Designing a minibinder against a Streptomyces DUF4352 domain-containing protein

A tryptophan sits on a loop of this target, a DUF4352 domain-containing protein from Streptomyces, close to a valine-rich strand. The starting design, a 66-residue minibinder, pairs its second strand with that strand and sets a helix alongside. All structures and binding outcomes here are computed rather than measured.

Target sequence: MADNVARTIAGASAAFTAVSMGISFATYRRGRPRLRVKASFGVVTVVRTGDRSCHLVIRIRNHGQTPVQLSKAEVQFRDSRWKRLRGALSGRPRVYGHMWHPALSSEATKKADAFDGAQWHVALNDTDLTVLETGGPRVRVGVELSSGIVVYDRWHRTPRWLPSGGNGAVGND

Starting binder: MKYRLTIELDDDFGFINIYDEEPDPSGIPTDGRYYVELDSKELLEKYIAIAEEYKDYGLKYEVEEL

Predicted structure:
């Protein structure tokens, strides 16, 4: 009699603990964004007019089961490891890149449904190109969710093959 | 005569695209490899001239007569 009650309580406690741990883990996983962000900078040349335009394209994939509301794009720069170390040793303020929030196209989708995606486009103006030229040797692009969480792509070398911002398109020919 | 020009950038962070007309932003390929079919050698030569400007950045191209 007493042994059966003890075994039942122990079994129920273990099951409750396992369920609670599973719920906690699932809640943790659901709280993490399951988005993948892949960004590309590029140049489009129109042969008929000779015009060049610069673009940032951001592909967003939702690998999660929950739709995600998207807020804005974010671009982050950083200095090389060497420059950051030198600044710290010399007592100068650490040199770091800046944040830049490029303007999205008006047609940008603000939602990434479960197991679906969005693609955002930014037409880069002269100011944006100047930011890229002066922002530092490493760059990454992020997507800010409505929750305030930012999901970033990998760090890449800042593209130096884009035209200079001083209208630029004619920079060094 | 028709030509197929295949363009590829060896860089997954960037793209260098050449079009006849201003593209719809939603249709810009970013995979780094695409092709166009061209109806004249004159147009082909214009495309190649533009592609050659980016050769030092890893842009490659290949021409096929159809």
């Amino acid at each position: 009699m007493a042994d059966n009650v003890a075994r039942t309580i122990a079994g129920a406690s273990a099951a409750f603990t396992a369920v609670s741990m599973g719920i906690s883990f699932a809640t943790y996983r659901r709280g993490r964004p399951r988005l993948r962000v892949k960004a590309s900078f590029g140049v489009v040349t129109v042969v008929r007019t000779g015009d060049r335009s610069c673009h940032l394209v951001i592909r967003i994939r939702n690998h999660g089961q929950t739709p995600v509301q998207l807020s804005k794009a974010e671009v982050q720069f950083r200095d090389s490891r060497w420059k950051r170390l030198r600044g710290a040793l010399s007592g100068r303020p650490r040199v770091y890149g800046h944040m830049w929030h490029p303007a999205l196209s008006s047609e940008a989708t603000k939602k990434a449904d479960a197991f679906d995606g969005a693609q955002w486009h930014v037409a880069l103006n002269d100011t944006d190109l100047t930011v890229l030229e002066t922002g530092g040797p490493r760059v990454r692009v992020g997507v800010e969710l409505s929750s305030g969480i930012v999901v970033y792509d990998r760090w890449h070398r800042t593209p130096r093959w884009l035209p200079s911002g001083g209208n630029g398109a004619v920079g060094n020919d | 005569m028709k030509y197929r020009l295949t363009i590829e950038l060896d860089d997954d962070f960037g793209f260098i695209n050449i079009y006849d007309e201003e593209p719809d932003p939603s249709g810009i390929p970013t995979d780094g490899r695409y092709y166009v079919e061209l109806d004249s050698k004159e147009l082909l030569e214009k495309y190649i001239a533009i592609a050659e400007e980016y050769k030092d950045y890893g842009l490659k191209y290949e021409v096929e007569e159809l």

Each round makes one swap in the working design, the best binder so far, and is judged against it. A swap is carried forward only where stated.

Round 1. Q: How does Glu22→Asp fare in the prediction? A: About equally. Binder Glu22, in the loop after the second strand, rests against target Val46. The shorter aspartate only grazes it, so that contact seems to matter little.

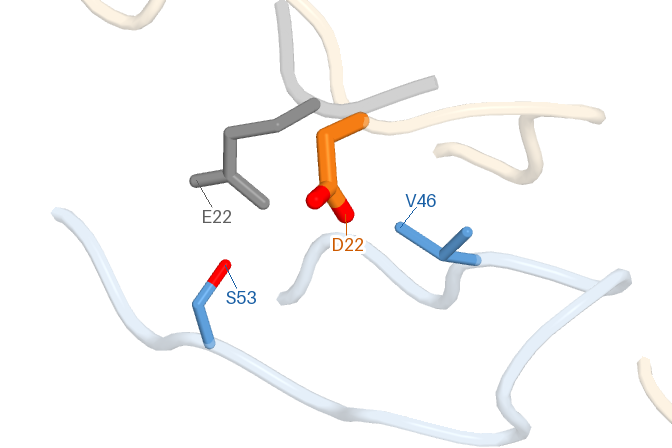
Glu22→Asp near target Val46 and Ser53, with the old side chain gray, the new one orange and target residues blue. Only one of the repeated predictions is pictured each time, with dashes for its possible hydrogen bonds; the description keeps to bonds found in a majority of the models.

Round 2. Q: If built, would the Ser26→Thr variant be expected to beat the working design? A: Probably not; they would be even. Both residues merely brush target Gln119 from this loop, and threonine's extra methyl finds no new partner.

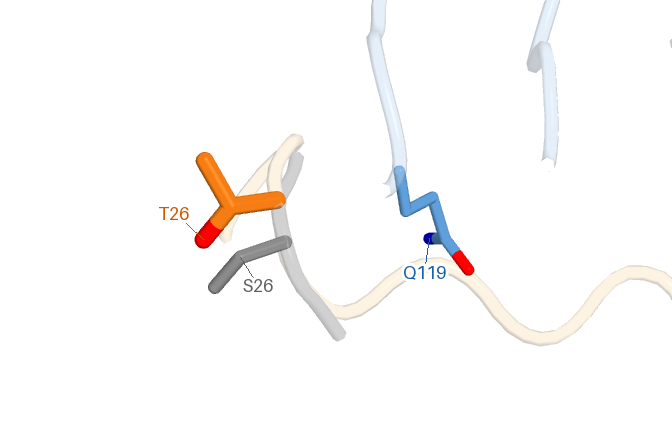
Ser26→Thr beside target Gln119.

Round 3. Q: What is the expected effect of Tyr54→Phe on binding? A: Essentially none. Tyr54, on the binder's helix, hydrogen-bonds to target Arg52. Phenylalanine lacks the hydroxyl and leans on the arginine instead, suggesting the bond is dispensable.

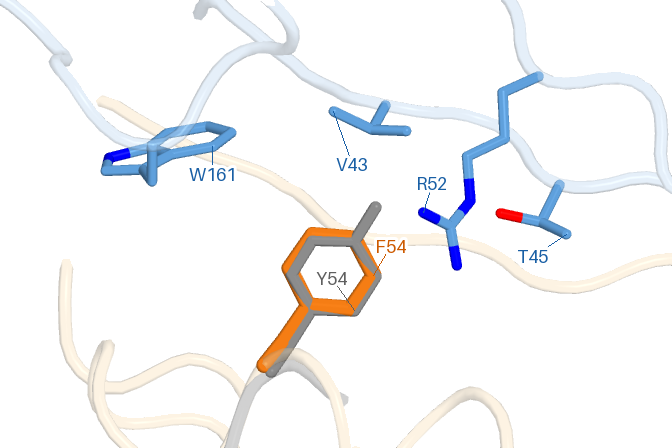
Tyr54→Phe among target Val43, Thr45, Arg52 and Trp161.

Round 4. Q: Is Tyr54→Asn predicted to be better, worse or the same? A: About the same. The small, neutral asparagine gives up the hydrogen bond and hardly reaches target Arg52. Even the ring appears optional.

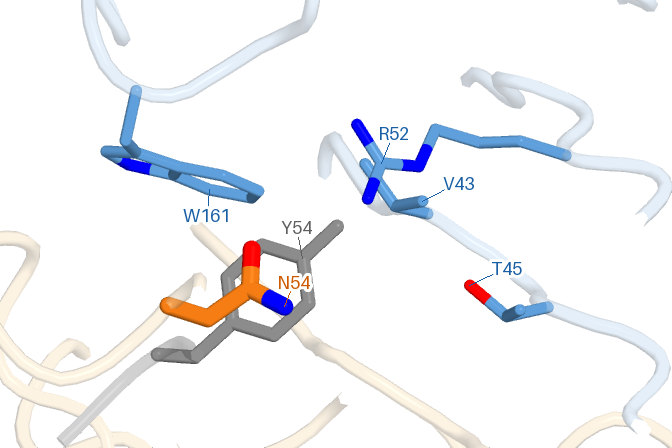
Tyr54→Asn among target Val43, Thr45, Arg52 and Trp161.

Round 5. Q: Is Asp20→Ser harmful or helpful to the modelled complex? A: Neither. Binder Asp20, just past the second strand, skims target Val46, Val47 and Arg48. Serine gains a backbone hydrogen bond with Arg48, but binder Glu22 comes off Val46, and the two changes may cancel.

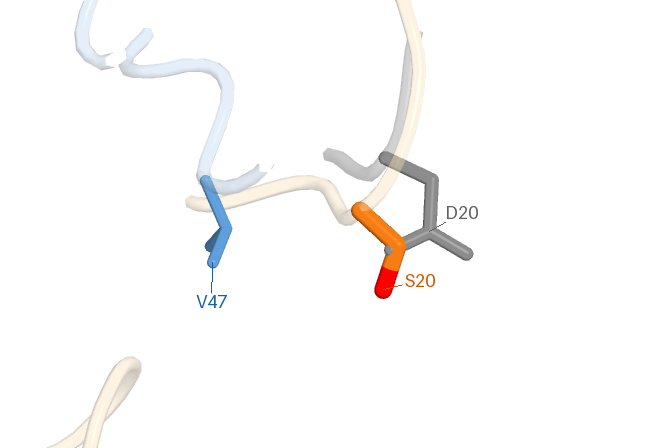
Asp20→Ser beside target Val47.

Round 6. Q: How does Asp12→Asn compare in the model? A: It fares about equally. This loop aspartate lightly touches target Lys38, Ser40 and His156. Asparagine drops the charge and hydrogen-bonds to target Arg154, while binder Phe13 loses its contact with target Pro159, perhaps an even trade.

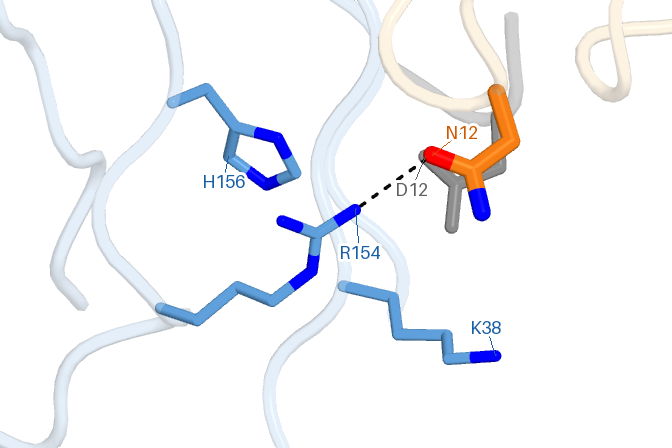
Asp12→Asn near target Lys38, Arg154 and His156.

Round 7. Q: Would Glu22→Arg be predicted to outdo the working design? A: Probably not; the two come out level. Arginine exchanges the contact with target Val46 for a salt bridge to target Asp51. Either charge is tolerated in this loop, possibly because water competes for such ion pairs.

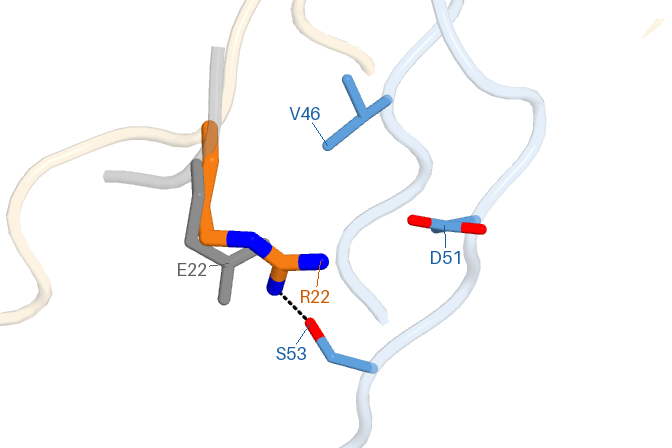
Glu22→Arg near target Val46, Asp51 and Ser53.

Round 8. Q: What should Tyr47→Val do to predicted binding? A: Very little. Old and new side chains on the binder's helix both press on target Val47. Binder Leu43 joins that contact as binder Ile50 leaves it, so the target's valine keeps its nonpolar cover.

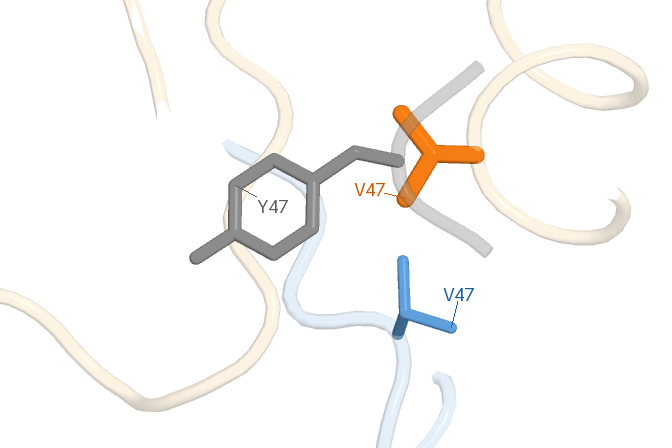
Binder Tyr47→Val against target Val47.

Round 9. Q: Is the Tyr57→Ile variant computed to be better, worse or the same? A: Better, and it becomes the working design. Both residues, in the loop after the helix, lie against target Trp161, so the contacts alone do not explain the gain. A compact, wholly nonpolar side chain may fit the indole ring more snugly.

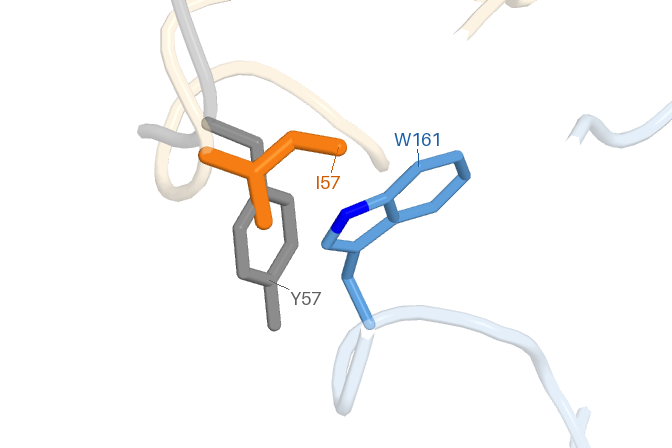
Tyr57→Ile against target Trp161.

Round 10. Q: Does Tyr54→Lys harm or help the predicted complex? A: It harms it severely. Tyrosine has a hydrogen bond to target Arg52, whereas with lysine the model finds no reliable way to place the binder. Since neutral phenylalanine and asparagine are tolerated, a positive charge near that arginine is the likely problem.

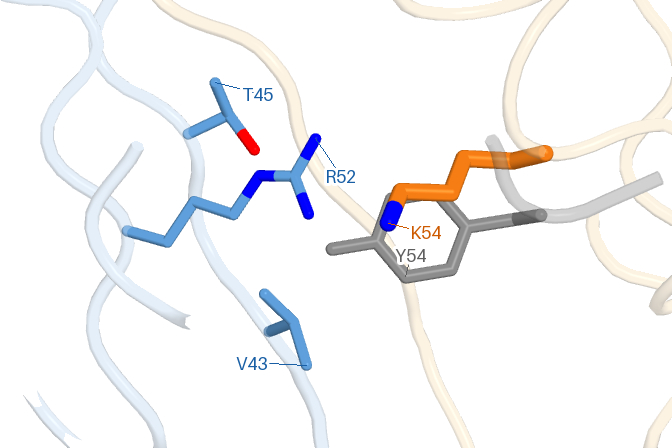
Tyr54→Lys near target Val43, Thr45 and Arg52.

Round 11. Q: How does Leu9→Phe fare in the calculation? A: It fares better and is carried forward. Binder Leu9, in a loop before the second strand, makes no consistent target contact. Phenylalanine reaches target Trp161, joining binder Ile16 and Ile57, and probably shields more of the indole from water.

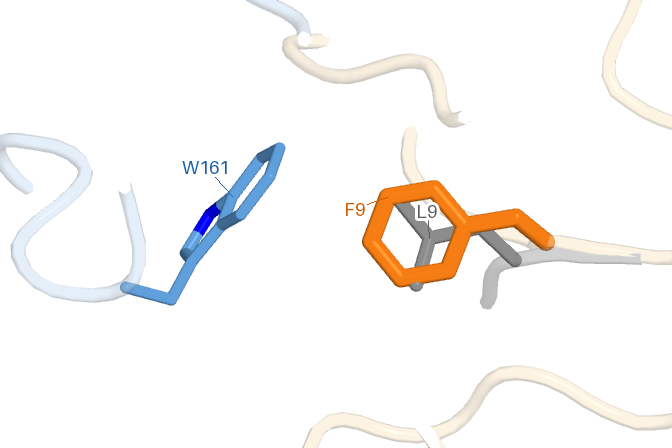
Leu9→Phe beside target Trp161.

Round 12. Q: In this updated design, would Tyr54→Phe be expected to come out ahead? A: Probably not; they would be even. Binder Tyr54 now rests on target Val43, and phenylalanine does likewise. Again the hydroxyl seems to add nothing.

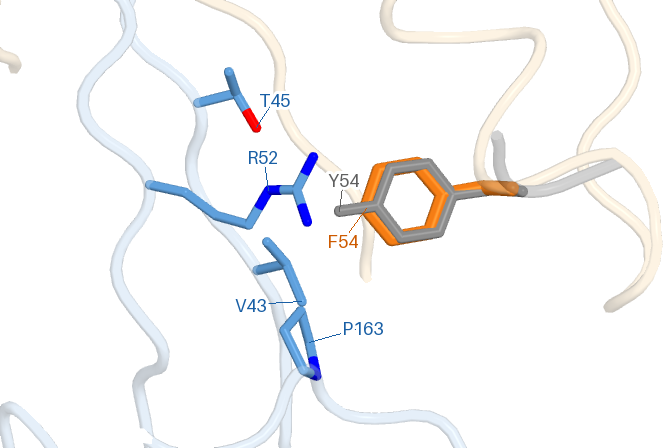
Tyr54→Phe among target Val43, Thr45, Arg52 and Pro163.

Round 13. Q: What is the expected effect of Phe9→Glu? A: It is expected to diminish binding greatly. The contact with target Trp161 disappears, as does a backbone hydrogen bond from binder Asp12 to target Lys38. Leucine also lacks the tryptophan contact, so part of the cost may come from putting a charge in nonpolar surroundings.

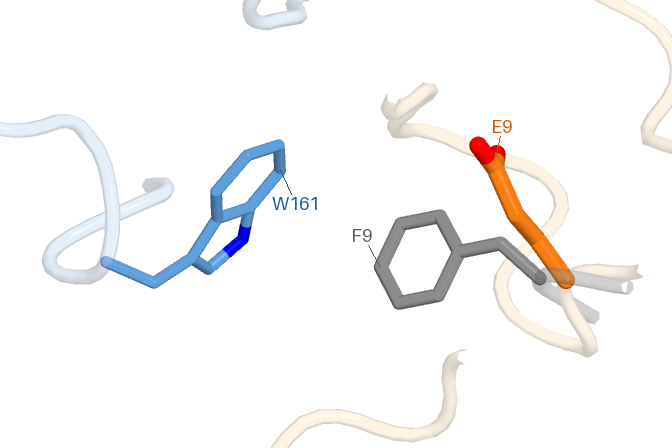
Phe9→Glu beside target Trp161.

Round 14. Q: Is Phe13→His better, worse or the same in the prediction? A: About the same. From its loop, binder Phe13 contacts target Ala39, Phe41, Val139, Val141, His156 and Pro159. Histidine keeps His156 and the backbone bond to Phe41, but otherwise turns to target Lys38 and hydrogen-bonds to target Asp153. These polar contacts may make up for the lost nonpolar ones.

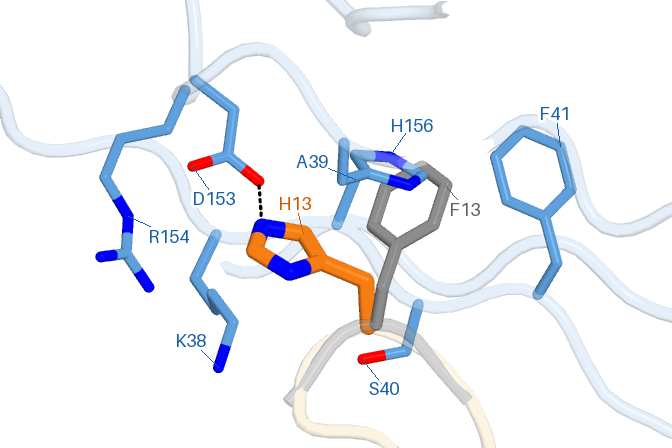
Phe13→His near target Lys38, Ala39, Phe41, Asp153 and His156.

Round 15. Q: Is Tyr54→Trp harmful or helpful in the model? A: Roughly neutral. The larger ring keeps target Val43 and also spreads onto target Arg52, Trp161 and Pro163. The contacts do not show why this earns nothing, but touching more residues is evidently no guarantee of a gain.

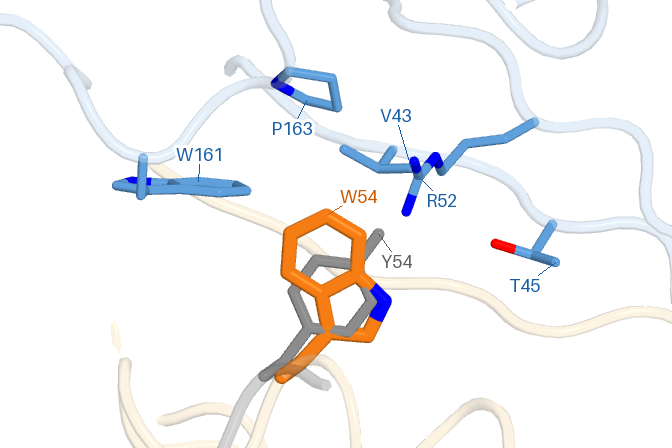
Tyr54→Trp among target Val43, Arg52, Trp161 and Pro163.

Round 16. Q: How does Phe15→Val fare in predicted binding? A: Far worse. Phe15, on the binder's second strand, lies across target Ser40, Phe41, Gly42 and Val57. Valine keeps the backbone bonds to target Phe41 and Val43 but loses all that packing. Binder Asp11 gains a hydrogen bond to target Trp161, while binder Asp12 loses its bond to target Lys38. Glycine has no side chain, so it probably leaves a hollow that a ring can fill and valine cannot.

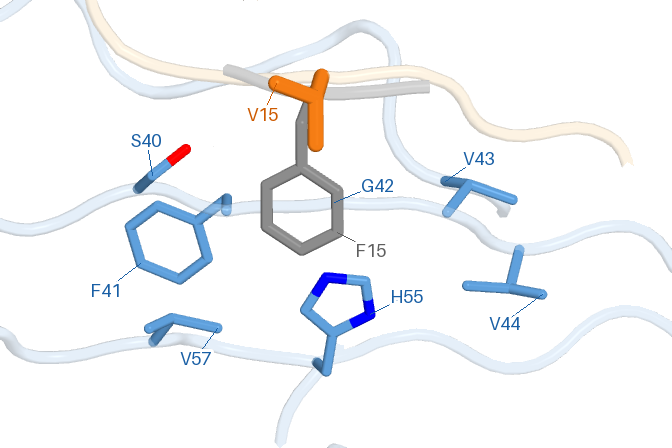
Phe15→Val over target Ser40, Phe41, Gly42 and Val57.

Round 17. Q: Would the Asn17→His variant be expected to beat the working design? A: Probably not; they would tie. Both residues pair with target Val43 and Thr45 through the backbone of the binder's second strand, and those hydrogen bonds need no particular side chain.

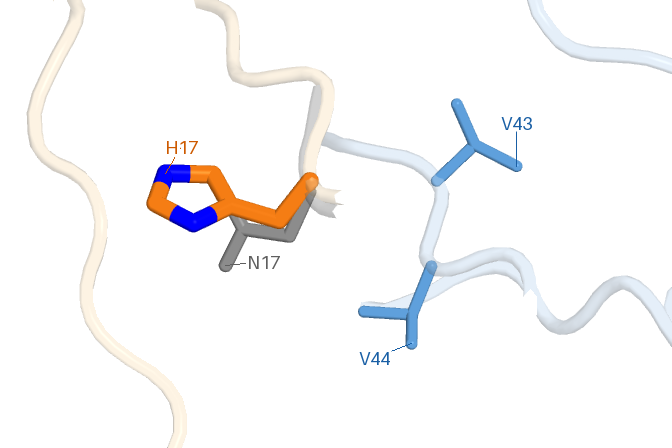
Asn17→His beside target Val43 and Val44.

Round 18. Q: What is the expected effect of Tyr19→Val? A: It is expected to enhance binding, and it is kept. This second-strand position retains its backbone bonds to target Thr45 and Val47, while its side-chain contact moves from target Val44 to Val46. Binder Ile28 shifts from target Val44 to Val57, and binder Asp12 loses its backbone bond to target Lys38. Valine's branched shape favors strands, which may steady the pairing, though the repacking could also contribute.

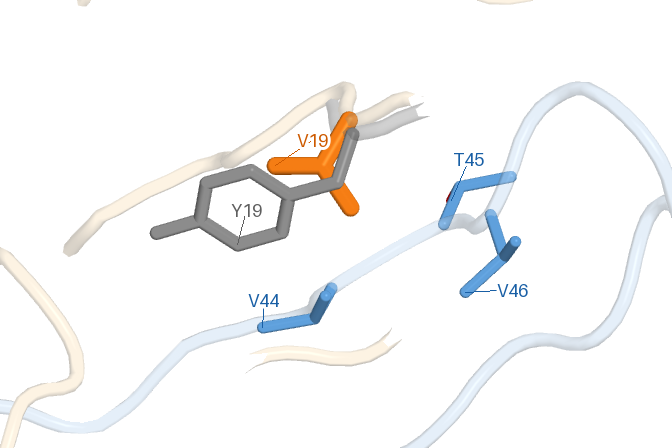
Tyr19→Val beside target Val44, Thr45 and Val46.

The best design overall carries Tyr57→Ile, Leu9→Phe and Tyr19→Val. It is predicted to bind far better than the starting design, and its interface is modelled with confidence.

Final binder: MKYRLTIEFDDDFGFINIVDEEPDPSGIPTDGRYYVELDSKELLEKYIAIAEEYKDIGLKYEVEEL

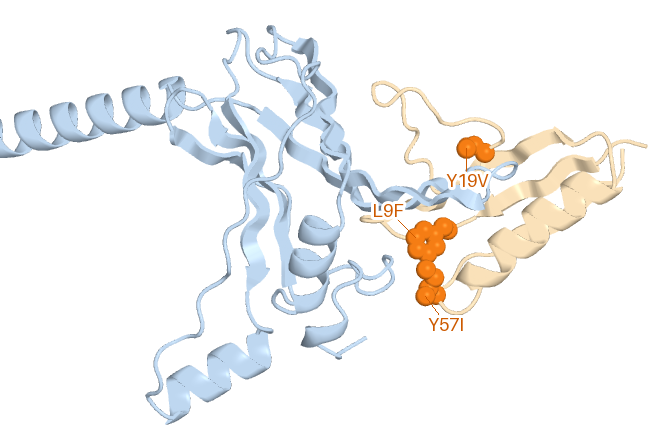
The final complex, with the target pale blue, the binder pale orange and the side chains that differ from the start as orange spheres.

What does this target want from a binder? The predictions favor a strand whose backbone, at binder positions 13, 15, 17 and 19, pairs with target Phe41, Val43, Thr45 and Val47. Along it they favor a large ring at 15, over target Gly42, and a compact, branched valine at 19, against target Val46. They also favor nonpolar cover for target Trp161, with phenylalanine at binder position 9 and isoleucine at 57, alongside the untested Ile16.

Binder position 13 accepts phenylalanine or histidine, and 47 accepts tyrosine or valine. Position 54 tolerates neutral side chains from asparagine to tryptophan, and the swaps tried at 12, 17, 20, 22 and 26 make little difference. The predictions argue against shrinking Phe15 to valine, placing a negative charge at 9 or placing a positive one at 54, near target Arg52. New hydrogen bonds and salt bridges around the edges bring no computed gain, whereas every predicted improvement puts a nonpolar side chain against a nonpolar target residue.